# Redesigning a minibinder against a GntR-type protein

The target was an HTH gntR-type domain-containing protein from Actinomycetes.

Target sequence: MTMSSVQDEDGRIVAPPSMADLATQALRAMILSGELPPGTRLVEAKLTERLGVSRPPLREALQILAFEGLVVPHPRRGVIVRPLTRHDVYEIVTLREELEAFAVRIGIPVRSPERLQACRDALAAFEQAGRDGDEGVFTQRKYDFHQSIVALAGHERVTEAYRALSLQMQLCMALNRSARRDGESLMQNVERHRELLTIIEGGDPDAVLQALADHGHGSFLDAVVDQLDGGTPDSERWLAERRSR

Starting binder: MSRLEELKEEYKRLFDEYLDLIDENYPDDEDDEALDEKDMEKYEPIYRKVQRILAELRAEARRS

The predicted pose of the binder on its target:
Amino acid sequence: MTMSSVQDEDGRIVAPPSMADLATQALRAMILSGELPPGTRLVEAKLTERLGVSRPPLREALQILAFEGLVVPHPRRGVIVRPLTRHDVYEIVTLREELEAFAVRIGIPVRSPERLQACRDALAAFEQAGRDGDEGVFTQRKYDFHQSIVALAGHERVTEAYRALSLQMQLCMALNRSARRDGESLMQNVERHRELLTIIEGGDPDAVLQALADHGHGSFLDAVVDQLDGGTPDSERWLAERRSR
Amino acid sequence: MSRLEELKEEYKRLFDEYLDLIDENYPDDEDDEALDEKDMEKYEPIYRKVQRILAELRAEARRS
């Protein structure tokens, strides 16, 4: 994605968002809110009408989202929201949990005031998204907060690996939000994450690992998996073991 | 023009070509209908080019 600017050679003036930027943000929010579920075909004529934009900015948005992996070209359906399978969720969740655990073991107690402050800032942005009520943005800010926790390790390779899972994990969260809308308010969810930050600041890596394990990855993932096809012997074994806990 | 910018321009061109082909054959949402398998041979070459340029662009963006 390339930002447009009215910039001269020595200074920067941040231009207002372009129509392509606005379309990208709106479409991303629709996907991450669950309004456009995984596998949904993205039809240009419907989206231009829905978003009130012409085709050129919409196509730029689709190009950006395809680069990010949130949408994919499909040989028979044009462009679709990235589909997920039960096996995909298994791979995403198990890898993410190991990367988080590794990052916590290295990074807690936090030794960098700058990294801890970045974590606080990410929580504040997440809290603001909860007040604003935009569930797609809420999903994005929640994941930014989790990314900031992994970043506490100061381990670039772990941070990059975790970031590579970011959009897929956000899609998983969007599916769960659709399935469990009656359970927890946005601000109740924010409060649980604020409590997690308090535990992080406490400096005991085992307490942080326990808090992460308790923090809602398990039960809502069961609901997500129940909506999906494409299980494998590995994914089904994992799910059965997880449910017996 | 940098290598990254060249790849971005080629990606944009290929992606637009792919979307034009979809639009020409499926201008409206036929709701849950997939493209005919005969039509797949028509799109397969450009679809593979789009997949290749995406992979190349992602790799180059990591270096930059």

All structures and binding changes described here were computed predictions, not experimental observations.

## Step 1: p.Phe15Tyr/p.Ala34Glu/p.Arg58Gln/p.Ala61Leu

In the binder's first helix, Phe15 packed against the target's Leu62, Gln63, Ala66 and Val79. In its second, Arg58 hydrogen-bonded to the target backbone at Ala66 and Phe67. Both alanines made only glancing contact.

The variant scored far below the starting design, which remained the baseline. No reliable binding arrangement emerged. Burying a hydroxyl in a largely nonpolar patch may have been costly, as may shortening Arg58.

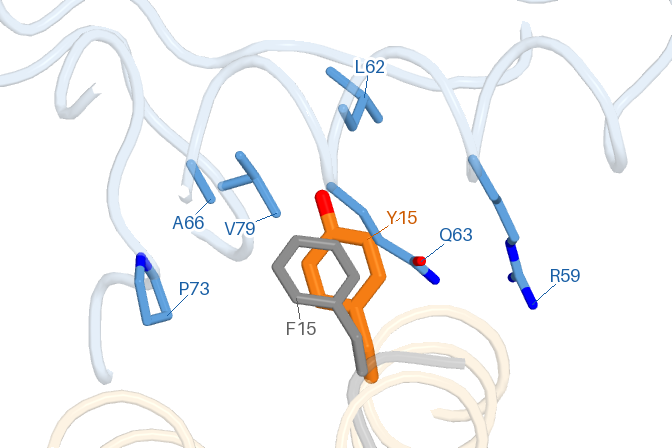
Binder p.Phe15Tyr near target Leu62, Gln63, Ala66 and Val79, with the old side chain gray, the new one orange and the target blue. The close-ups each come from a single predicted structure, whose polar contacts are dashed; some don't hold up in repeat predictions, and the text doesn't count them.

## Step 2: p.Asn25His/p.Glu33Pro

Neither Asn25, in the binder's first helix, nor Glu33, in the loop between its helices, touched the target consistently.

This pair was predicted to boost binding and became the baseline. The new residues also stayed off the target, but binder Tyr26 gained contacts with target Arg41 and Arg76. The benefit was probably indirect, perhaps from proline restricting the loop's shape.

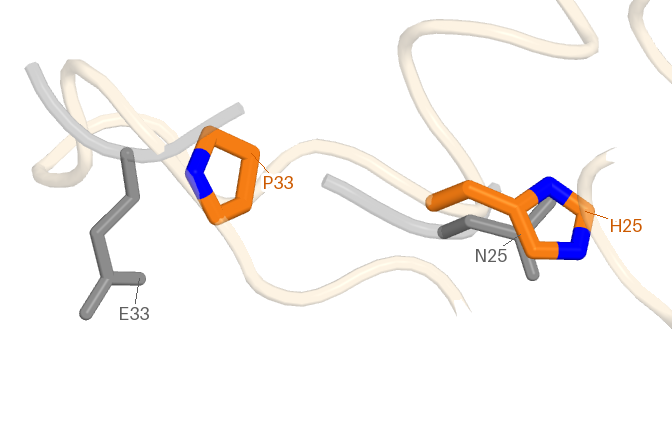
Binder p.Glu33Pro and p.Asn25His, with the old binder laid onto the new pose and no target residue close enough to draw.

## Step 3: p.Tyr26Glu/p.Gln51Phe

The binder's Tyr26 lay against target Arg41, Arg76 and Arg77, hydrogen-bonding to the backbone of the last two. Gln51, in the second helix, grazed target Pro73.

Weaker binding was predicted, so the baseline stood. Phe51 settled against Pro73, but Glu26 left the arginines for target Val43. Despite their positive charge, those arginines may have preferred a broad nonpolar surface to an acid.

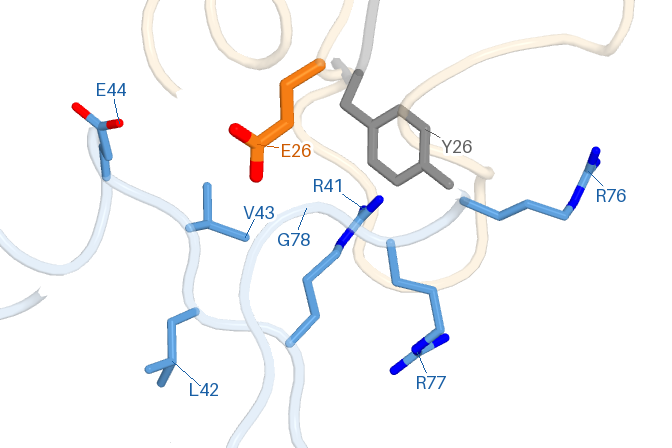
Binder p.Tyr26Glu near target Arg41, Val43, Arg76 and Arg77.

## Step 4: p.Leu19Ser/p.Asp20Pro/p.Asp28Glu

Binder Leu19 rested on the target's Arg59, with which Asp20 formed a salt bridge. In the binder's loop, Asp28 touched target Val43 and Ala45.

These substitutions were expected to hurt badly and were dropped. The binder could not be placed with confidence. Both partners of Arg59 had been replaced, and proline, lacking a backbone hydrogen-bond donor, probably disrupted the helix.

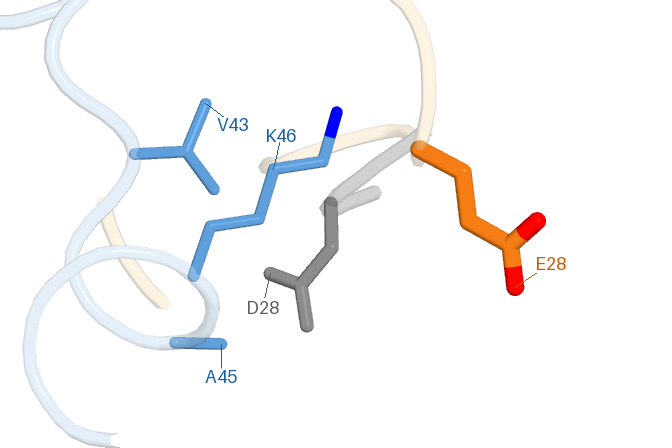
Binder p.Asp28Glu near target Val43, Ala45 and Lys46.

## Step 5: p.Tyr11Asn/p.Asp31Lys/p.Tyr47Phe

The binder's Tyr11 packed against target Gln63 and hydrogen-bonded to its backbone. Asp31 brushed target Arg77, while Tyr47 covered target Pro73, His74 and Pro75.

The result scored below the baseline and was set aside. Phe47 kept all three partners, but Asn11 scarcely reached Gln63, and Lys31 had no lasting contact. Lost reach at position 11, or added positive charge near the target's arginines, could explain the decline.

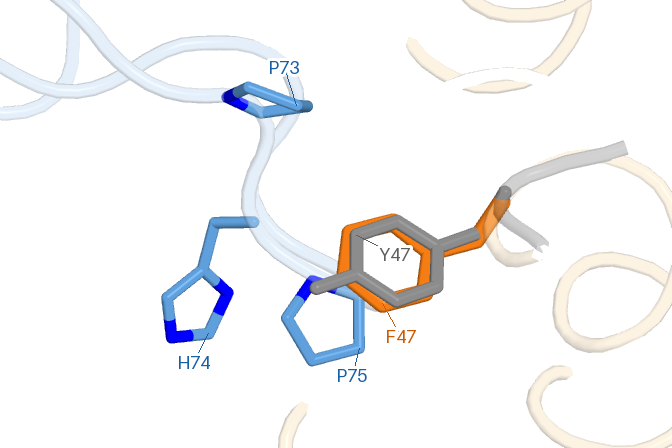
Binder p.Tyr47Phe near target Pro73, His74 and Pro75.

## Step 6: p.Leu19Tyr/p.Asp28Glu/p.Leu57Ile

Binder Leu19 leaned on target Arg59, Asp28 on target Val43 and Ala45, and Leu57 on target Phe67.

Predicted binding diminished sharply, leaving the baseline unchanged and the complex unresolved. With serine and tyrosine both faring poorly, position 19 may have needed leucine's shape. However, both variants also carried p.Asp28Glu, an equally possible cause.

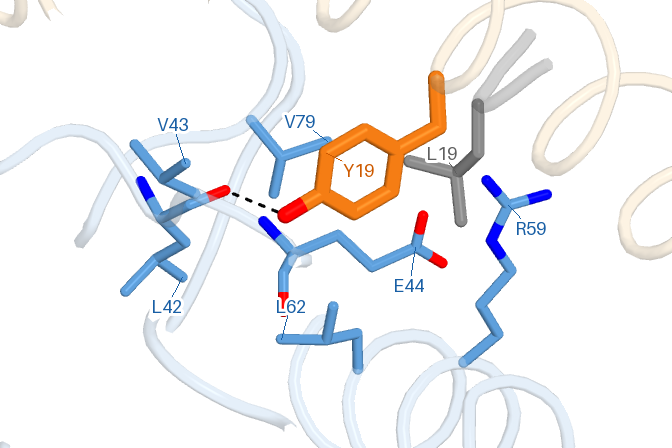
Binder p.Leu19Tyr near target Glu44, Arg59, Leu62 and Val79.

## Step 7: p.Tyr11Leu/p.Lys12Gln/p.Phe15Leu/p.Tyr26Gln

The binder's Tyr11, Lys12 and Phe15 all met target Gln63, while its Tyr26 sat against the three target arginines.

This design was predicted to bind far more weakly and was discarded. No trustworthy pose was found. Removing three aromatic rings probably cost too much packing surface, though their individual contributions were inseparable.

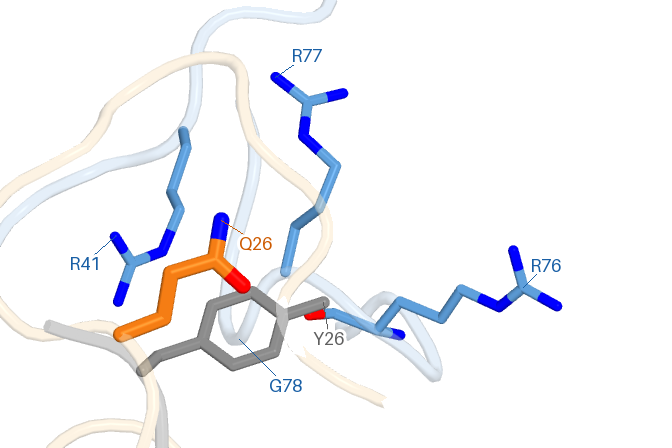
Binder p.Tyr26Gln near target Arg41, Arg76 and Arg77.

## Step 8: p.Lys12Ile/p.Asp23Glu/p.Tyr26Phe/p.Leu35Tyr

Binder Lys12 touched target Gln63, and Asp23 formed a salt bridge with target Arg55. In the binder's loop, Tyr26 contacted the three target arginines and Leu35 skimmed one, Arg76.

Predicted binding hardly moved, and the baseline was retained. Ile12 still met Gln63. The longer Glu23 reached both Arg55 and Arg59 of the target but approached its like-charged Glu44. Phe26 had only a backbone hydrogen bond to Arg41, and Tyr35 no stable partner. Gains and losses may have cancelled.

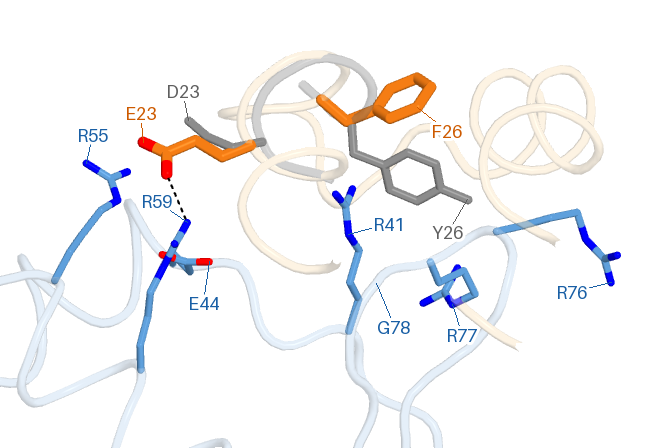
Binder p.Tyr26Phe and p.Asp23Glu near target Arg41, Glu44, Arg55 and Arg59.

## Step 9: p.Tyr11Met/p.Lys12Leu/p.Asp31Ser

Binder Tyr11 and Lys12 flanked the target's Gln63, and Asp31 lightly touched its Arg77.

The trio scored far below the baseline and went no further. Its position on the target was uncertain. Since a nonpolar residue at position 12 had been tolerated in step 8, losing Tyr11's ring and hydroxyl seemed the likelier problem.

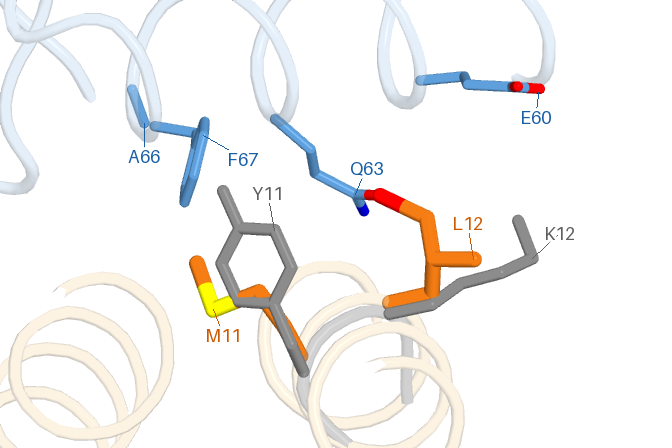
Binder p.Tyr11Met and p.Lys12Leu near target Gln63, Ala66 and Phe67.

## Step 10: p.Leu19Ile/p.Asp23Ser/p.Tyr26Phe/p.Arg58Gln

The binder's Leu19 packed on target Arg59, Asp23 paired with target Arg55, and Tyr26 lined the arginine cluster. Binder Arg58 hydrogen-bonded to the target backbone at Ala66 and Phe67.

A large loss of binding was predicted, so the baseline stayed. Ile19 kept its contact, but Ser23 traded the salt bridge for a hydrogen bond to target Glu44. Phe26 made only faint contact, and Gln58 kept the bond to Phe67 but not Ala66. These polar losses plausibly added up.

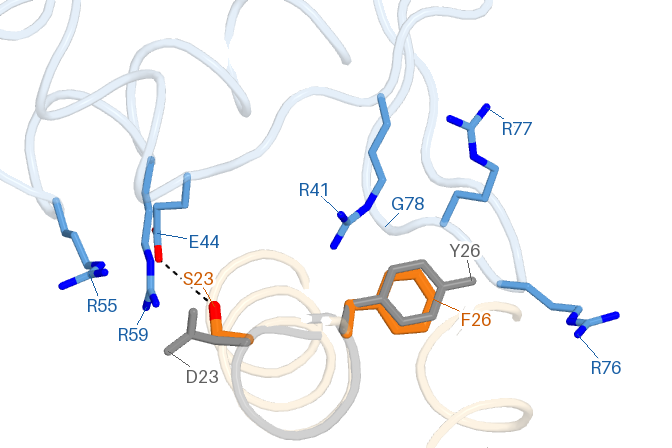
Binder p.Tyr26Phe and p.Asp23Ser near target Arg41, Glu44, Arg55 and Arg76.

## Step 11: p.Tyr18Phe/p.Tyr26Phe/p.Tyr47Gln

Binder Tyr18 packed against target Pro73 and Gly78 and hydrogen-bonded to the backbone of His74 and Gly78. Binder Tyr26 covered the arginine cluster, and Tyr47 the target's Pro73 to Pro75.

The variant scored about level with the baseline and was not adopted. Both phenylalanines lost hydrogen bonds but kept their packing, suggesting that the hydroxyls were dispensable. Gln47 retained its neighbors and added a hydrogen bond to the Pro73 backbone.

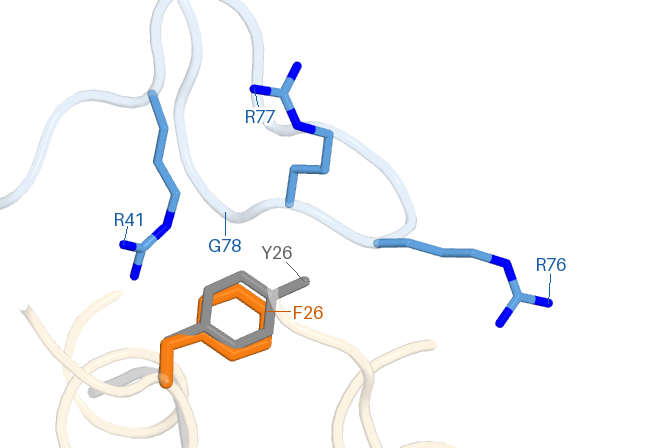
Binder p.Tyr26Phe near target Arg41, Arg76 and Arg77.

## Step 12: p.Phe15Trp/p.Leu54Trp

The binder's Phe15 nestled against target Leu62, Gln63 and Ala66, and its Leu54 against target Phe67 and Pro73.

Two tryptophans were expected to hurt severely, and neither was kept. Modelling gave no convincing complex. One or both of the bulky rings may have overfilled the space, holding the binder's helices off the target.

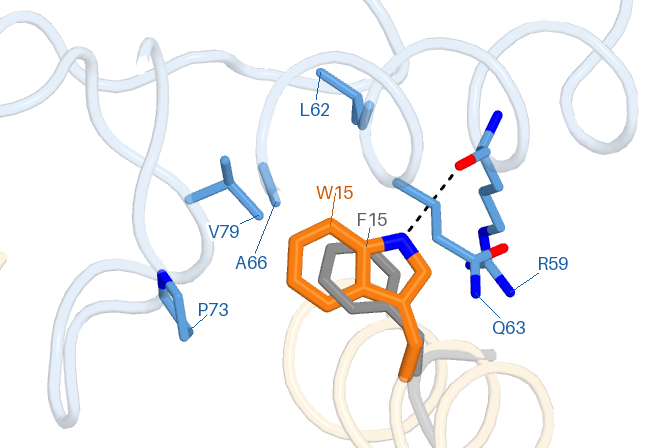
Binder p.Phe15Trp near target Leu62, Gln63, Ala66 and Val79.

## Step 13: p.Tyr18Leu/p.Asp20Trp

Binder Tyr18 spanned target Pro73 and Gly78, and Asp20 supplied the salt bridge to target Arg59.

The pair was predicted to diminish binding and was rejected. Leu18 reached only Pro73, while Trp20 merely grazed Arg59. Either the reduced packing or the missing charge pair could have been responsible.

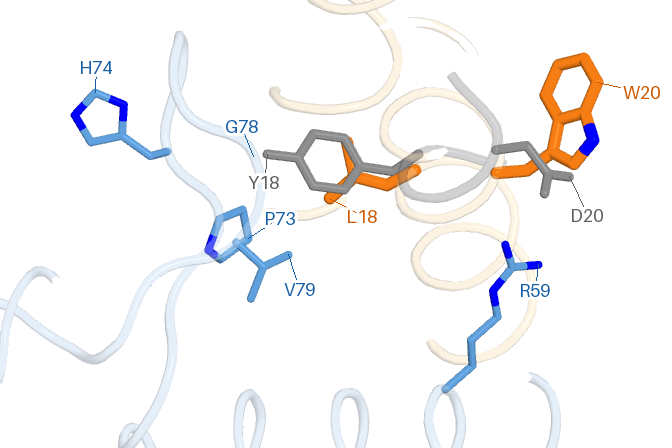
Binder p.Tyr18Leu and p.Asp20Trp near target Arg59, Pro73 and Gly78.

## Step 14: p.Tyr11His/p.Tyr18Asn/p.Gln51Phe

The binder's Tyr11 held target Gln63, its Tyr18 lay across target Pro73 and Gly78, and its Gln51 just reached Pro73.

Much weaker binding was predicted, and the baseline remained. No dependable arrangement was found. Smaller polar side chains probably could not replace the surface provided by the two tyrosines.

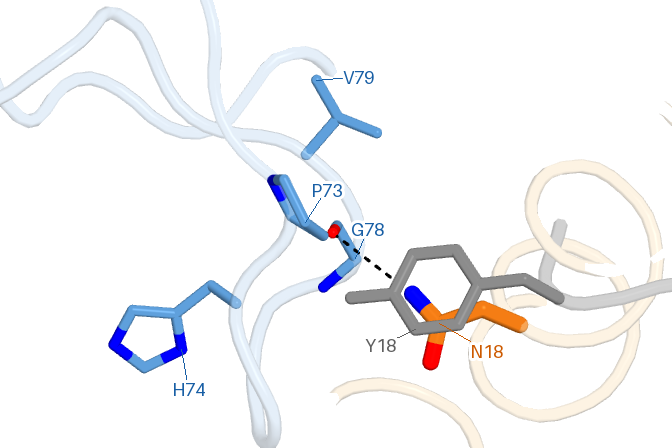
Binder p.Tyr18Asn near target Pro73, His74 and Gly78.

## Step 15: p.Tyr18Phe/p.Ile22Val/p.Tyr26Ile/p.Asp32Asn

Binder Tyr18 and Ile22 both touched target Gly78, with Tyr18 also on Pro73. Binder Tyr26 rested on the arginine cluster, and Asp32 had no regular partner.

Predicted to bind more tightly, this design became the baseline. Phe18 and Val22 preserved the packing. Ile26 lay against target Arg41 and Arg77, its backbone and that of binder Pro27 hydrogen-bonded to Arg41, and Asn32 brushed Arg77. The loop may have seated better, though no single substitution could be credited.

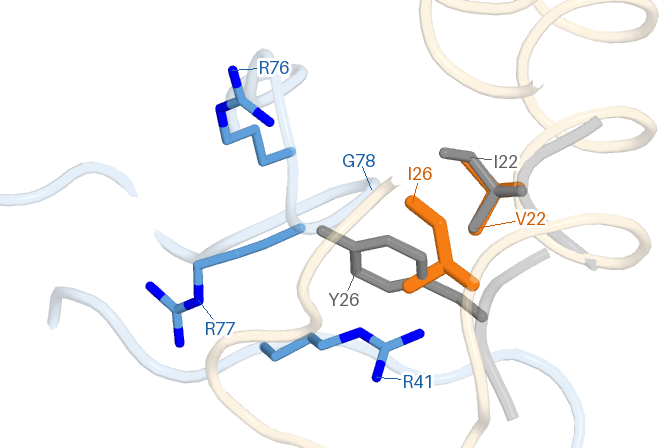
Binder p.Tyr26Ile and p.Ile22Val near target Arg41, Arg77 and Gly78.

## Step 16: p.Asp16Asn/p.Glu30Ala/p.Tyr43Ile

Binder Asp16 hydrogen-bonded to target Gln63, and the backbone of Glu30 to target Arg41. In the binder's second helix, Tyr43 packed on target Pro75 and bonded to the backbone of His74 and Gly78.

The combination was expected to help and was carried forward. Asn16 and Ala30 kept their hydrogen bonds, while Ile43 kept only the packing. Binder Ile26 gained contact with target Arg76, and binder Met40 with Pro75. Closer nonpolar packing, or less repulsion within the acidic binder, may have outweighed the lost bonds.

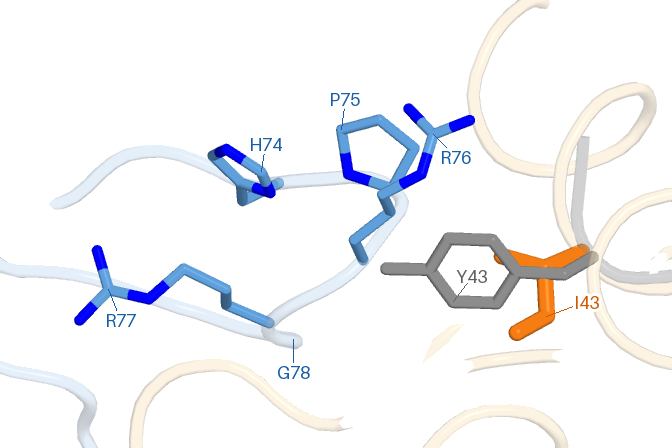
Binder p.Tyr43Ile near target His74, Pro75 and Gly78.

## Step 17: p.Phe15His/p.Ile26Phe

The binder's Phe15 contacted target Leu62, Gln63 and Ala66, and its Ile26 target Arg76 and Arg77.

This variant scored below the baseline and was not kept. Phe26 extended its contacts to target Arg41 and Gly78, but His15 lost Ala66. Because Phe26 had appeared in two neutral variants, the smaller, more polar histidine was the likelier cause.

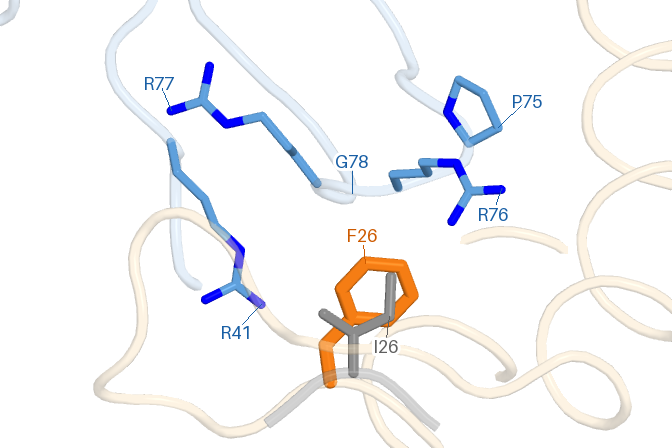
Binder p.Ile26Phe near target Arg41, Arg76, Arg77 and Gly78.

## The best design

The step 16 design, combining the substitutions from steps 2, 15 and 16, scored far above the start and had a confidently modelled interface.

Final binder: MSRLEELKEEYKRLFNEFLDLVDEHIPDDADNPALDEKDMEKIEPIYRKVQRILAELRAEARRS

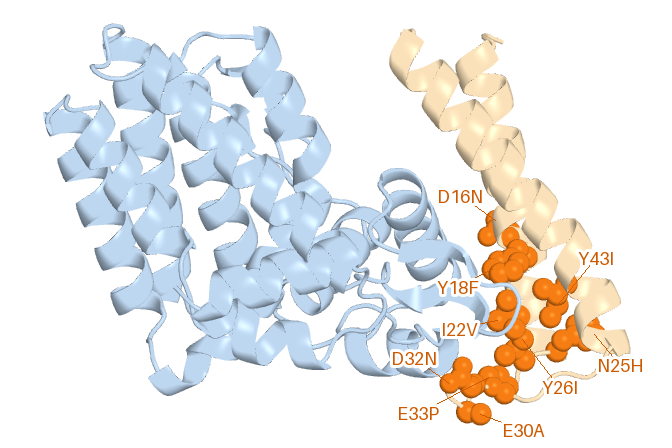
The final complex, with the target pale blue, the binder pale orange and the changed side chains as orange spheres.

## What this target wanted

The predictions favored aromatic anchors on the binder's first helix: Tyr11 at target Gln63, Phe15 against target Leu62 and Ala66, and phenylalanine or tyrosine at position 18 over target Pro73 and Gly78. They also favored keeping binder Leu19 and acids at positions 20 and 23 facing target Arg59 and Arg55.

On the second helix, the preferred design placed nonpolar Leu54 and Leu57 against target Phe67, with Arg58 reaching the nearby backbone. Binder Met40, Ile43 and Tyr47 covered target Pro75. In the binder's loop, the predictions favored a nonpolar residue at position 26 against the target's arginines, backbone hydrogen bonds to target Arg41, and Pro33 alongside His25.

Every variant that replaced binder Tyr11, Phe15, Leu19, Asp20 or Arg58, or removed the ring at position 18, was predicted to bind more weakly. Substitutions always came in groups, so these were patterns to heed rather than isolated effects.